# Reading the interface between a nanobody and a DUF1840 protein

This site on a DUF1840 domain-containing protein from Gammaproteobacteria posed a mixed chemical problem: a binder had to cover hydrophobic strand residues while accommodating histidine and positively charged arginine on neighbouring helices. All structures and binding changes described here were computed, not observed experimentally.

Target sequence: MLVTFKTKYYSEITLFGHIATHLLNIMGHSGTVPGAFRPEELPAALQKLMIAVDDKTNMTTDTTIDDDNDDEHDVSLRSRALPVIALLQSAIDANVNVMWE

Starting nanobody: DVQLVESGGGLVQPGGSLRLSCAASGFTSSIFETGWFRQAPGKEREFIGAISSSTGSIYYEVSEKGRFTISRDNSKNTLYLQMNSLRPEDTAVYYCAAEVLPTPRNISIYWGQGTLVTVSS

A model of the two together, with the target as the first chain:
């Protein structure tokens, strides 16, 4: 399925469902659809997602060898996580819910 | 931009087989995944499955196990849907879709125009 993340003051983000579920699992959620984070839950969710992106700064293709492939078009989870991080930060700043369906 | 063109739809008898193609063109290096959807008359669009552009990993969502197979041509930007043991309830418009990140802060879904599959005696 497609999953759309929504919050009041940010453009919605639509992903393939299996990708969205993977990101939600990283954020500490079961990945059930539909769902929501309350404003007080957002900082922890954001932190978990940012830690996963930072710890795996080379989540793209290869972190173990000096890889000369720096193609930003890889299907890396990091590249998809960045727009979601921006959406979560907007919701935190505005103290509003984030939902997905 | 990315353009997707489906082909291979048509009329087929129950129990028959059909292979759909989705040709991608344009800025295809920004495609992260490509997948198949279908929409029967009066129903919501249903996700079938997708393939990763970088790893070739395939995800299937639908309960149509074993009847539908997704593949791609490794040397081309072409995605396939092989449909076997077709039933009248498989009658739908079949769509190709691509998950595209044209910028680091933007995700967009690009759609083909669809190809009609009719399964009827």
């Amino acid at each position: 399925m497609l999953v759309t993340f929504k919050t009041k003051y940010y453009s919605e983000i639509t992903l393939f469902g299996h990708i969205a579920t993977h990101l939600l699992n990283i954020m500490g959620h079961s990945g059930t659809v539909p769902g929501a984070f309350r404003p007080e839950e957002l900082p922890a969710a954001l932190q978990k997602l940012m830690i996963a992106v930072d710890d795996k700064t080379n989540m793209t293709t290869d972190t173990t060898i000096d890889d000369d492939n720096d193609d930003e078009h890889d299907v890396s989870l990091r590249s998809r996580a960045l727009p979601v991080i921006a959406l979560l930060q907007s919701a935190i700043d505005a103290n509003v819910n984030v939902m997905w369906e | 931009d990315v353009q997707l063109v489906e082909s291979g739809g048509g009329l087929v008898q129950p129990g028959g087989s059909l292979r759909l193609s989705c040709a991608a063109s344009g800025f295809t290096s920004s495609i992260f995944e490509t997948g198949w959807f279908r929409q029967a008359p009066g129903k919501e669009r249903e996700f079938i499955g997708a393939i990763s552009s970088s790893t070739g990993s395939i995800y299937y969502e639908v309960s149509e196990k074993g009847r539908f197979t997704i593949s791609r041509d490794n040397s081309k930007n072409t995605l396939y849907l092989q449909m076997n043991s077709l039933r009248p309830e498989d009658t739908a418009v079949y769509y190709c879709a691509a998950e595209v990140l044209p910028t680091p802060r933007n995700i967009s879904i690009y759609w083909g125009q669809g190809t009609l599959v009719t399964v009827s005696s």

Initially, the binder's framework covered target Met1, Leu2 and Phe16, while its CDR1 and CDR3 loops met target Arg80. Each candidate was built from and compared with the current lead, the best design so far, and replacements were carried forward only when the lead changed.

## p.Phe32Trp/p.Glu99Val

Binder Phe32 in CDR1 rested against target Ser79 and Arg80, while Glu99 in CDR3 touched target Phe16 and salt-bridged Arg80. The variant was predicted to bind far worse, with no reliable pose. Valine could not pair with arginine, a plausible cost, although the bulkier tryptophan may also have contributed.

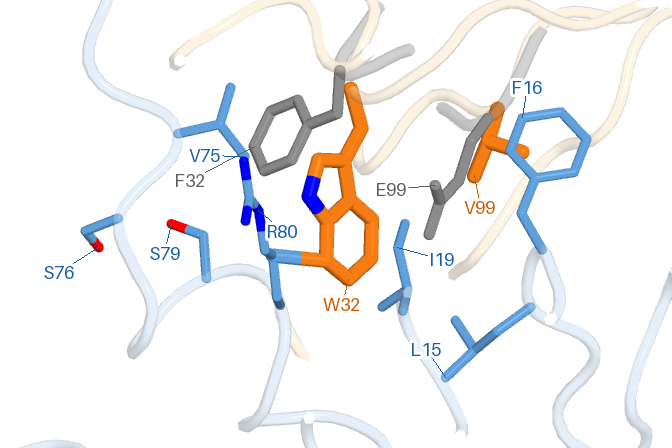
Replacements p.Phe32Trp/p.Glu99Val near target Phe16, Ser79 and Arg80, with old side chains gray, new ones orange and target residues blue. Each close-up shows one of several predicted models, with close polar atoms joined by dashes; the text counts only contacts that most of the models share.

## p.Ser30Lys/p.Tyr59Gly

Binder Ser30 in CDR1 had no stable contact, while Tyr59 in CDR2 lay against target His18. With these replacements, the target was expected to find the nanobody a looser partner. Its placement was uncertain, but glycine presumably left the histidine less covered.

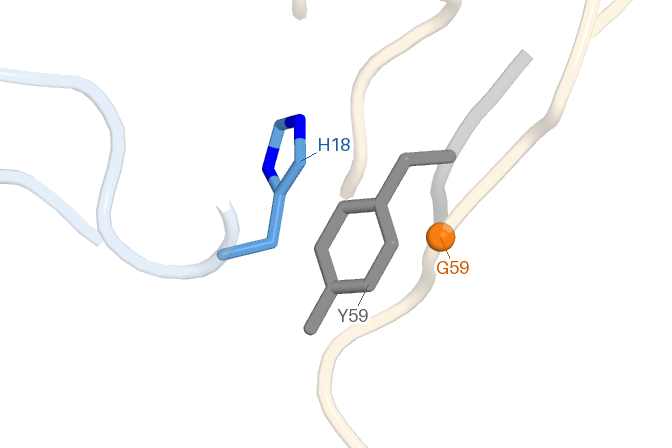
Replacement p.Tyr59Gly beside target His18.

## p.Phe32Asn/p.Glu99Ile

Binder Phe32 and Glu99 both engaged target Arg80. Set against the current lead, this candidate was modelled as a far weaker binder. No dependable geometry emerged, but the arginine had probably lost both an aromatic neighbour and a countercharge.

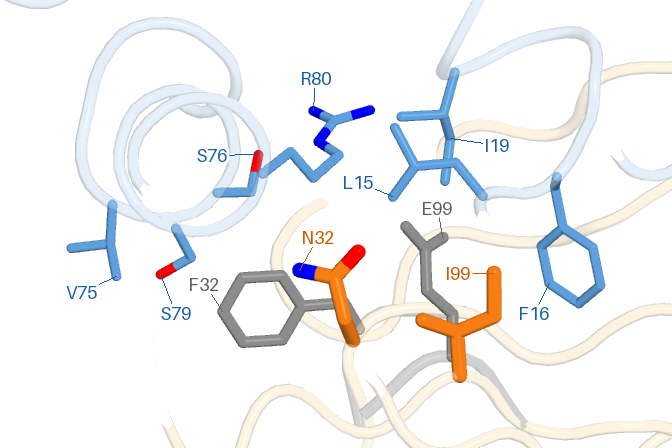
Replacements p.Phe32Asn/p.Glu99Ile near target Phe16, Ser79 and Arg80.

## p.Phe27Ser/p.Phe32Trp

In the binder's CDR1, Phe27 made no lasting contact, while Phe32 met target Ser79 and Arg80. Were the binder to take on this pair, the predicted result would be reduced binding. The pose was unresolved; tryptophan might have crowded the helix, or serine weakened the loop's internal packing.

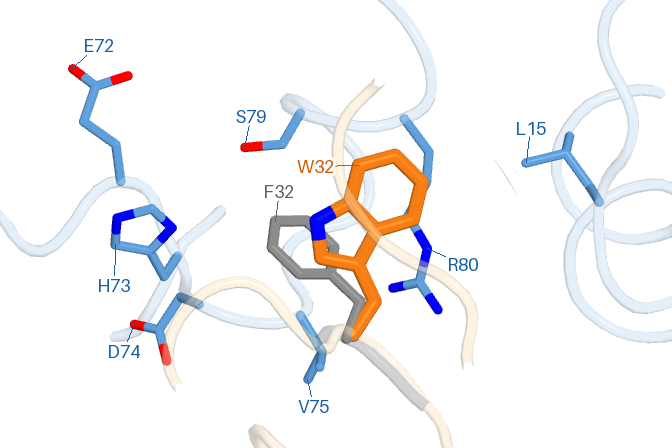
Replacement p.Phe32Trp, overlaid on the earlier pose, near target Ser79 and Arg80.

## p.Ala50Ile/p.Ile107Leu

Binder Ala50 in CDR2 touched target Phe16, and Ile107 in CDR3 nestled among target Ile13, Leu15, Arg80 and Pro83. According to the model, the pair likely diminished binding greatly, leaving no trustworthy pose. Both positions stayed hydrophobic, suggesting a problem of size or branching.

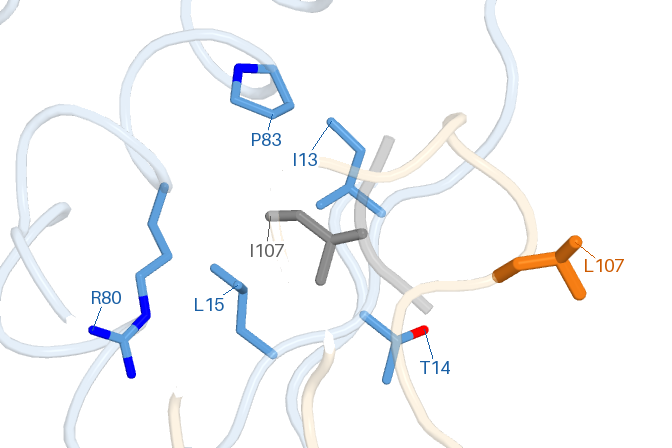
Replacement p.Ile107Leu, overlaid on the earlier pose, among target Ile13, Leu15, Arg80 and Pro83.

## p.Tyr59Thr/p.Glu99Asp

Binder Tyr59 covered target His18, and Glu99 paired with target Arg80. The variant was computed to bind worse and could not be placed reliably. Aspartate kept the charge but perhaps lacked the reach, while threonine offered no ring.

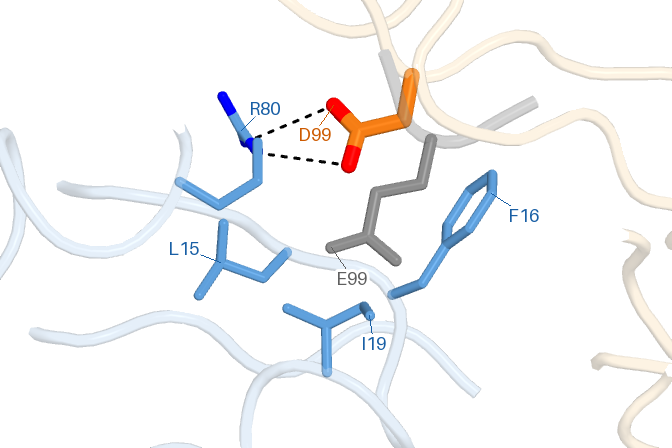
Replacement p.Glu99Asp near target Phe16 and Arg80.

## p.Thr55Gln/p.Ala97Pro

Binder Thr55 in CDR2 lacked a consistent contact, and Ala97 at the base of CDR3 grazed target Phe16. These replacements made the nanobody a looser predicted partner. No clear pose explained why, although proline might have distorted the backbone entering CDR3.

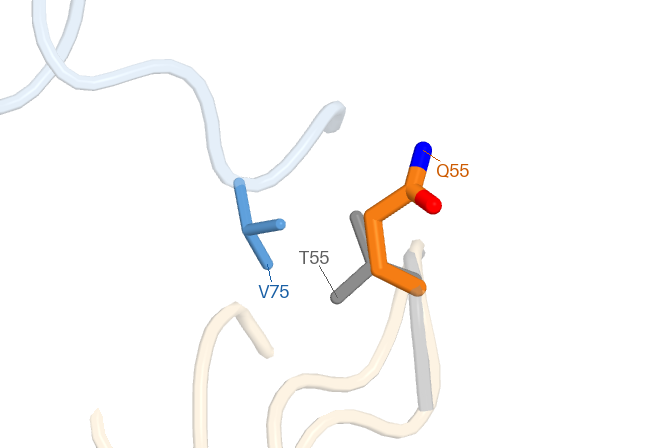
Replacement p.Thr55Gln, overlaid on the earlier pose, near target Val75.

## p.Ser53Arg/p.Arg105Leu

Binder Ser53 in CDR2 had no regular partner, and Arg105 in CDR3 brushed target Tyr10, Pro83 and Ala86. Against the current lead, this candidate was a stronger predicted binder and replaced it. Arg53 remained unengaged, while Leu105 settled against target Leu82, a hydrophobic contact that may have helped.

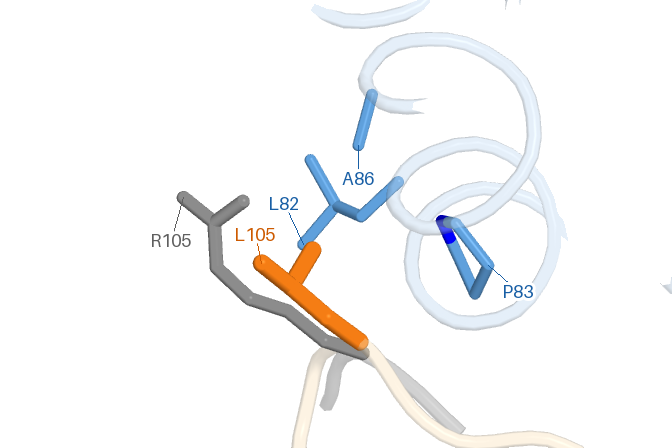
Replacement p.Arg105Leu near target Leu82, Pro83 and Ala86.

## p.Phe32Ser/p.Tyr59Arg

Binder Phe32 now contacted target Ser76, Ser79 and Arg80, and Tyr59 still met target His18. Taking on this pair brought a large predicted loss of binding. The arrangement was uncertain, but removing both rings probably sacrificed packing against the helices.

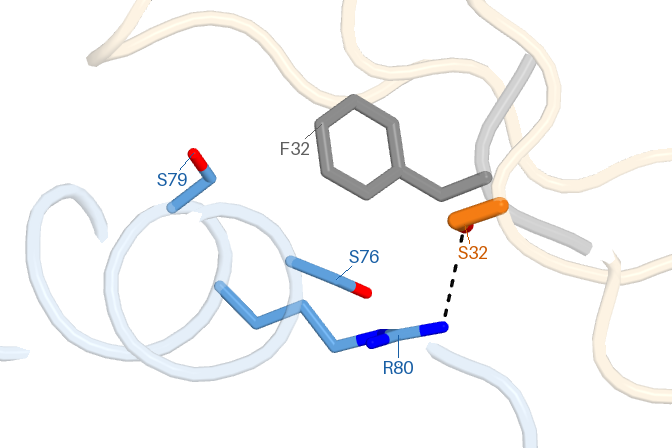
Replacement p.Phe32Ser beside target Ser76, Ser79 and Arg80.

## p.Arg53Ser/p.Ser108Gln

Neither binder Arg53 nor Ser108 in CDR3 held a steady contact. By the model's account, replacing them likely had little effect on binding, and the lead stood. Neither new residue engaged the target, suggesting tolerant positions. Elsewhere, binder Ala97 gained packing against target Phe16, while Glu33 lost target Ile19.

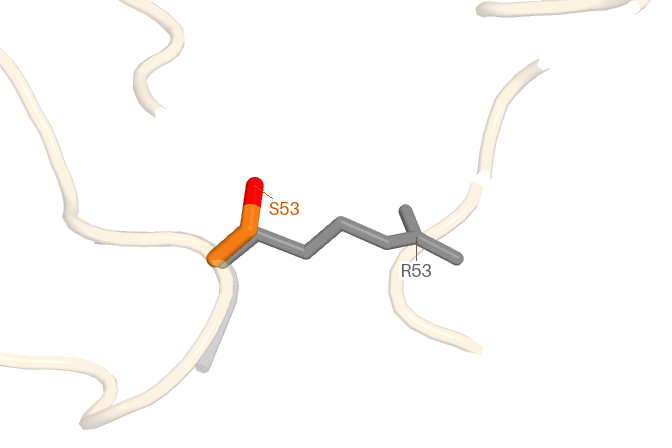
Replacement p.Arg53Ser, with no target residue close enough to draw.

## p.Ala98Trp/p.Leu105Met

In CDR3, binder Ala98 skimmed target Phe16, and Leu105 leaned on target Leu82. The variant was predicted to bind far worse. Met105 retained Leu82, but Trp98 found no stable partner. Binder Glu61 lost its hydrogen bond to target Met1, and binder Phe47 and Leu101 lost target His18 and Arg80, respectively. Tryptophan's bulk may have shifted the interface.

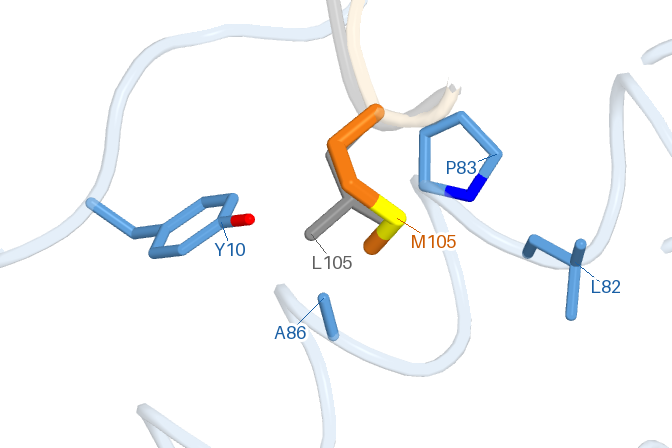
Replacement p.Leu105Met near target Tyr10, Leu82 and Pro83.

## p.Ile58Val/p.Leu105Thr

Binder Ile58 in CDR2 made no persistent contact, whereas Leu105 touched target Leu82. So altered, the nanobody was expected to be a looser partner. Val58 stayed unengaged, and Thr105 only grazed target Tyr10 and Pro83, perhaps being too short and polar to cover Leu82.

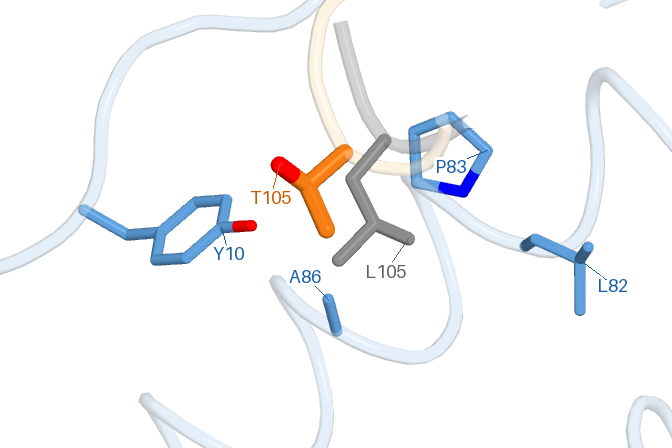
Replacement p.Leu105Thr near target Tyr10, Leu82 and Pro83.

## p.Pro102Val/p.Leu105Arg

Binder Pro102 in CDR3 had no steady partner, while Leu105 rested on target Leu82. Compared with the current lead, this candidate was modelled as a stronger binder and was carried forward.

Arg105 packed against target Tyr10, with a backbone hydrogen bond between them. Binder Ile107 gained a backbone-to-backbone hydrogen bond with target Thr14, and Ile109 reached target Phe16, although packing against target Ile19, His73 and Ser79 was reduced. Val102 made no stable contact, but removing proline may have let the loop align with the target strand.

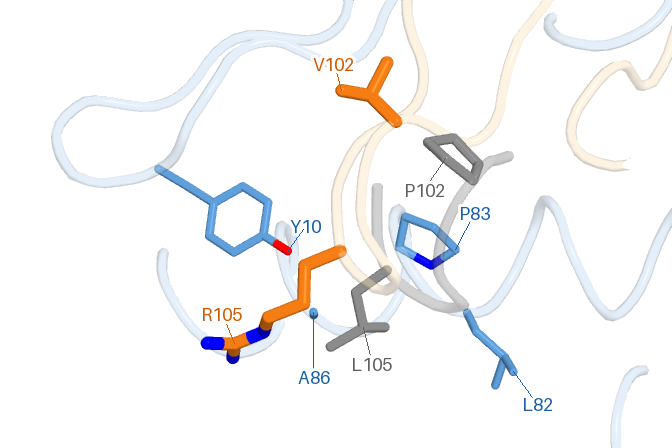
Replacements p.Pro102Val/p.Leu105Arg with target Tyr10, Leu82 and Pro83.

## p.Ser54Phe/p.Tyr59Trp

In CDR2, binder Ser54 lightly touched target Ser76, and Tyr59 covered target His18. Adopting the pair left predicted binding about the same, so the lead stayed. Phe54 packed against Ser76, Trp59 kept His18, and binder Glu33 regained target Ile19. Position 59 apparently accepted another aromatic ring, but the added contacts brought no clear benefit.

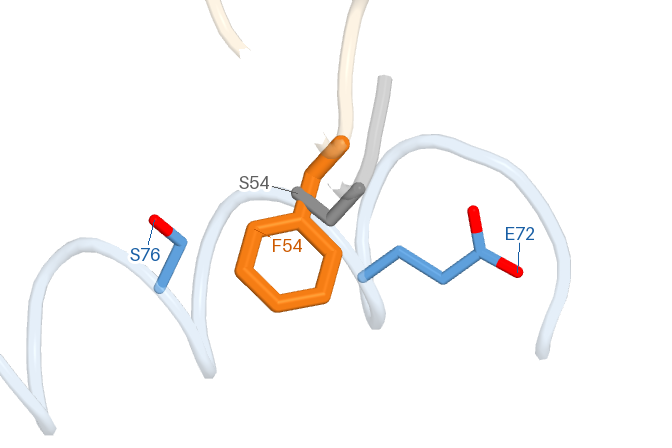
Replacement p.Ser54Phe near target Glu72 and Ser76.

## p.Phe32Ile/p.Ser57Arg

Binder Phe32 lay across target Ser79 and Arg80, while Ser57 in CDR2 had no lasting contact. The model indicated that the pair likely diminished binding. Arg57 salt-bridged target Asp70 and both hydrogen-bonded and packed with target His73. However, Ile32 kept only Arg80, and binder Ile109 lost target Phe16. These central losses seemingly outweighed the peripheral gains.

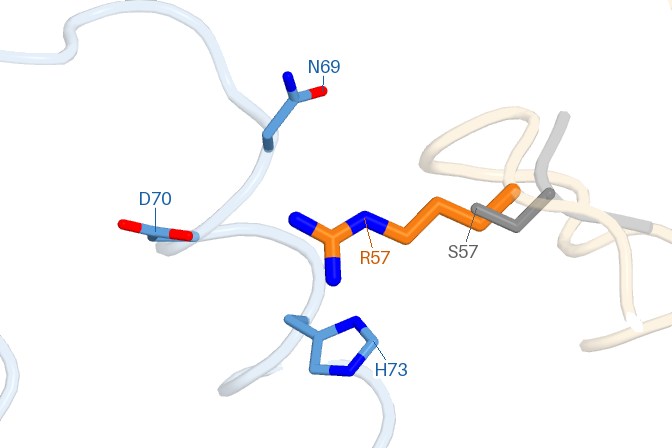
Replacement p.Ser57Arg near target Asp70 and His73.

## p.Arg105Leu/p.Asn106Gly

Binder Arg105 engaged target Tyr10, and neighbouring Asn106 brushed target Glu12, Ile13 and Pro83. The variant was computed to bind worse. Leu105 exchanged Tyr10 for target Leu82 and Pro83, while Gly106 scarcely reached Pro83. Since leucine had earlier accompanied a gain, the altered loop context or glycine's flexibility may have mattered.

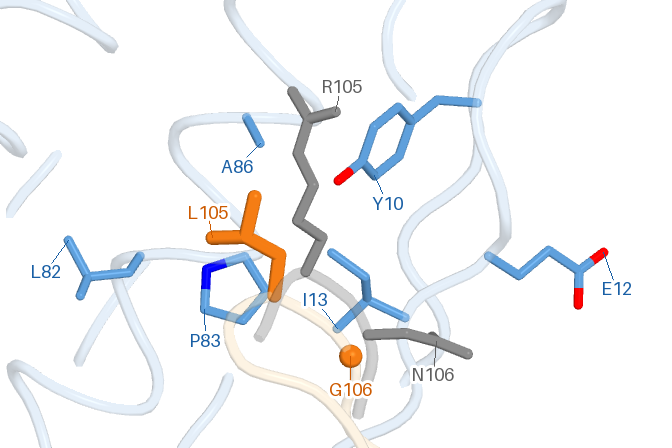
Replacements p.Arg105Leu/p.Asn106Gly near target Tyr10, Glu12, Leu82 and Pro83.

## p.Thr103Asn/p.Ile109Val

In CDR3, binder Thr103 lacked a stable contact, while Ile109 met target Leu2, Thr14 and Phe16. With this pair, the target was predicted to find the nanobody a tighter partner, and both replacements were kept. Val109 preserved those contacts, Asn103 stayed unengaged, and binder Glu33 regained target Ile19. Valine may have fitted more comfortably, but the contacts did not clearly explain the gain.

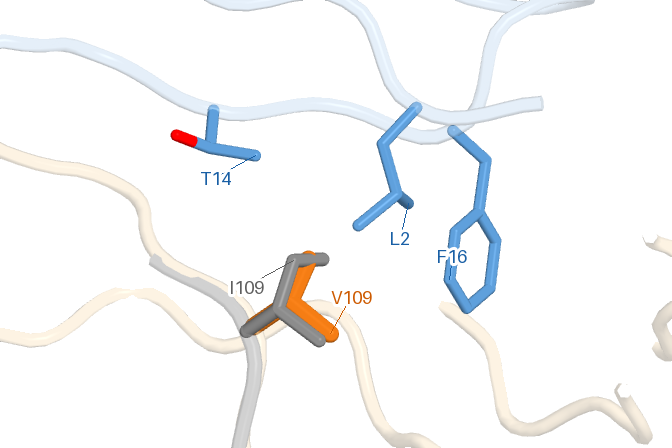
Replacement p.Ile109Val beside target Leu2, Thr14 and Phe16.

## The resulting design

The best design carried p.Ser53Arg/p.Pro102Val/p.Thr103Asn/p.Ile109Val, with position 105 back at arginine. It was predicted to bind far better than the start, through a confidently modelled interface.

Final sequence: DVQLVESGGGLVQPGGSLRLSCAASGFTSSIFETGWFRQAPGKEREFIGAISRSTGSIYYEVSEKGRFTISRDNSKNTLYLQMNSLRPEDTAVYYCAAEVLVNPRNISVYWGQGTLVTVSS

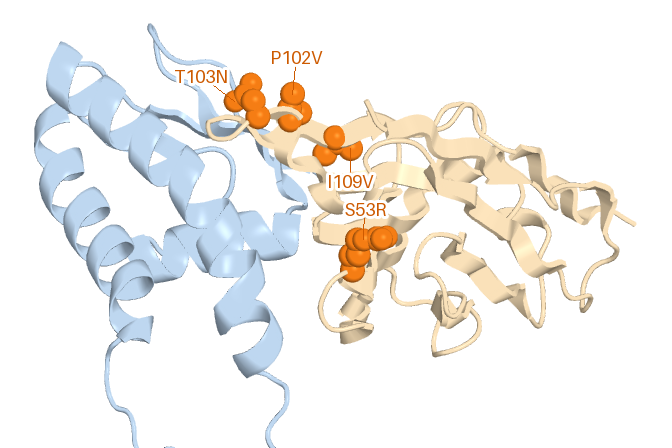
The whole final complex, with the target pale blue, the binder pale orange and side chains differing from the start as orange spheres.

## What this target wanted from a binder

The predictions favoured a hydrophobic cover over target Leu2 and Phe16, supplied by binder Phe37, Phe47, Val109 and Trp111, with small alanines at 50 and 97. Around target Arg80, they favoured binder Phe32 and Ile107 for packing and Glu33 and Glu99 for salt bridges. Target His18 suited a hydrogen bond from binder Glu33 and an aromatic ring at 59. The preferred CDR3 formed backbone hydrogen bonds with target Tyr10 and Thr14, although position 105 accommodated arginine or leucine depending on context.

Because replacements came in pairs, individual preferences remained inferences. The predictions disfavoured candidates that replaced binder Phe32, shortened or neutralised Glu99, removed the ring at 59, enlarged Ala50 or Ala98, or introduced proline at 97 or glycine at 106. They favoured preserving the fit around target Phe16 and Arg80 over adding contacts at the rim.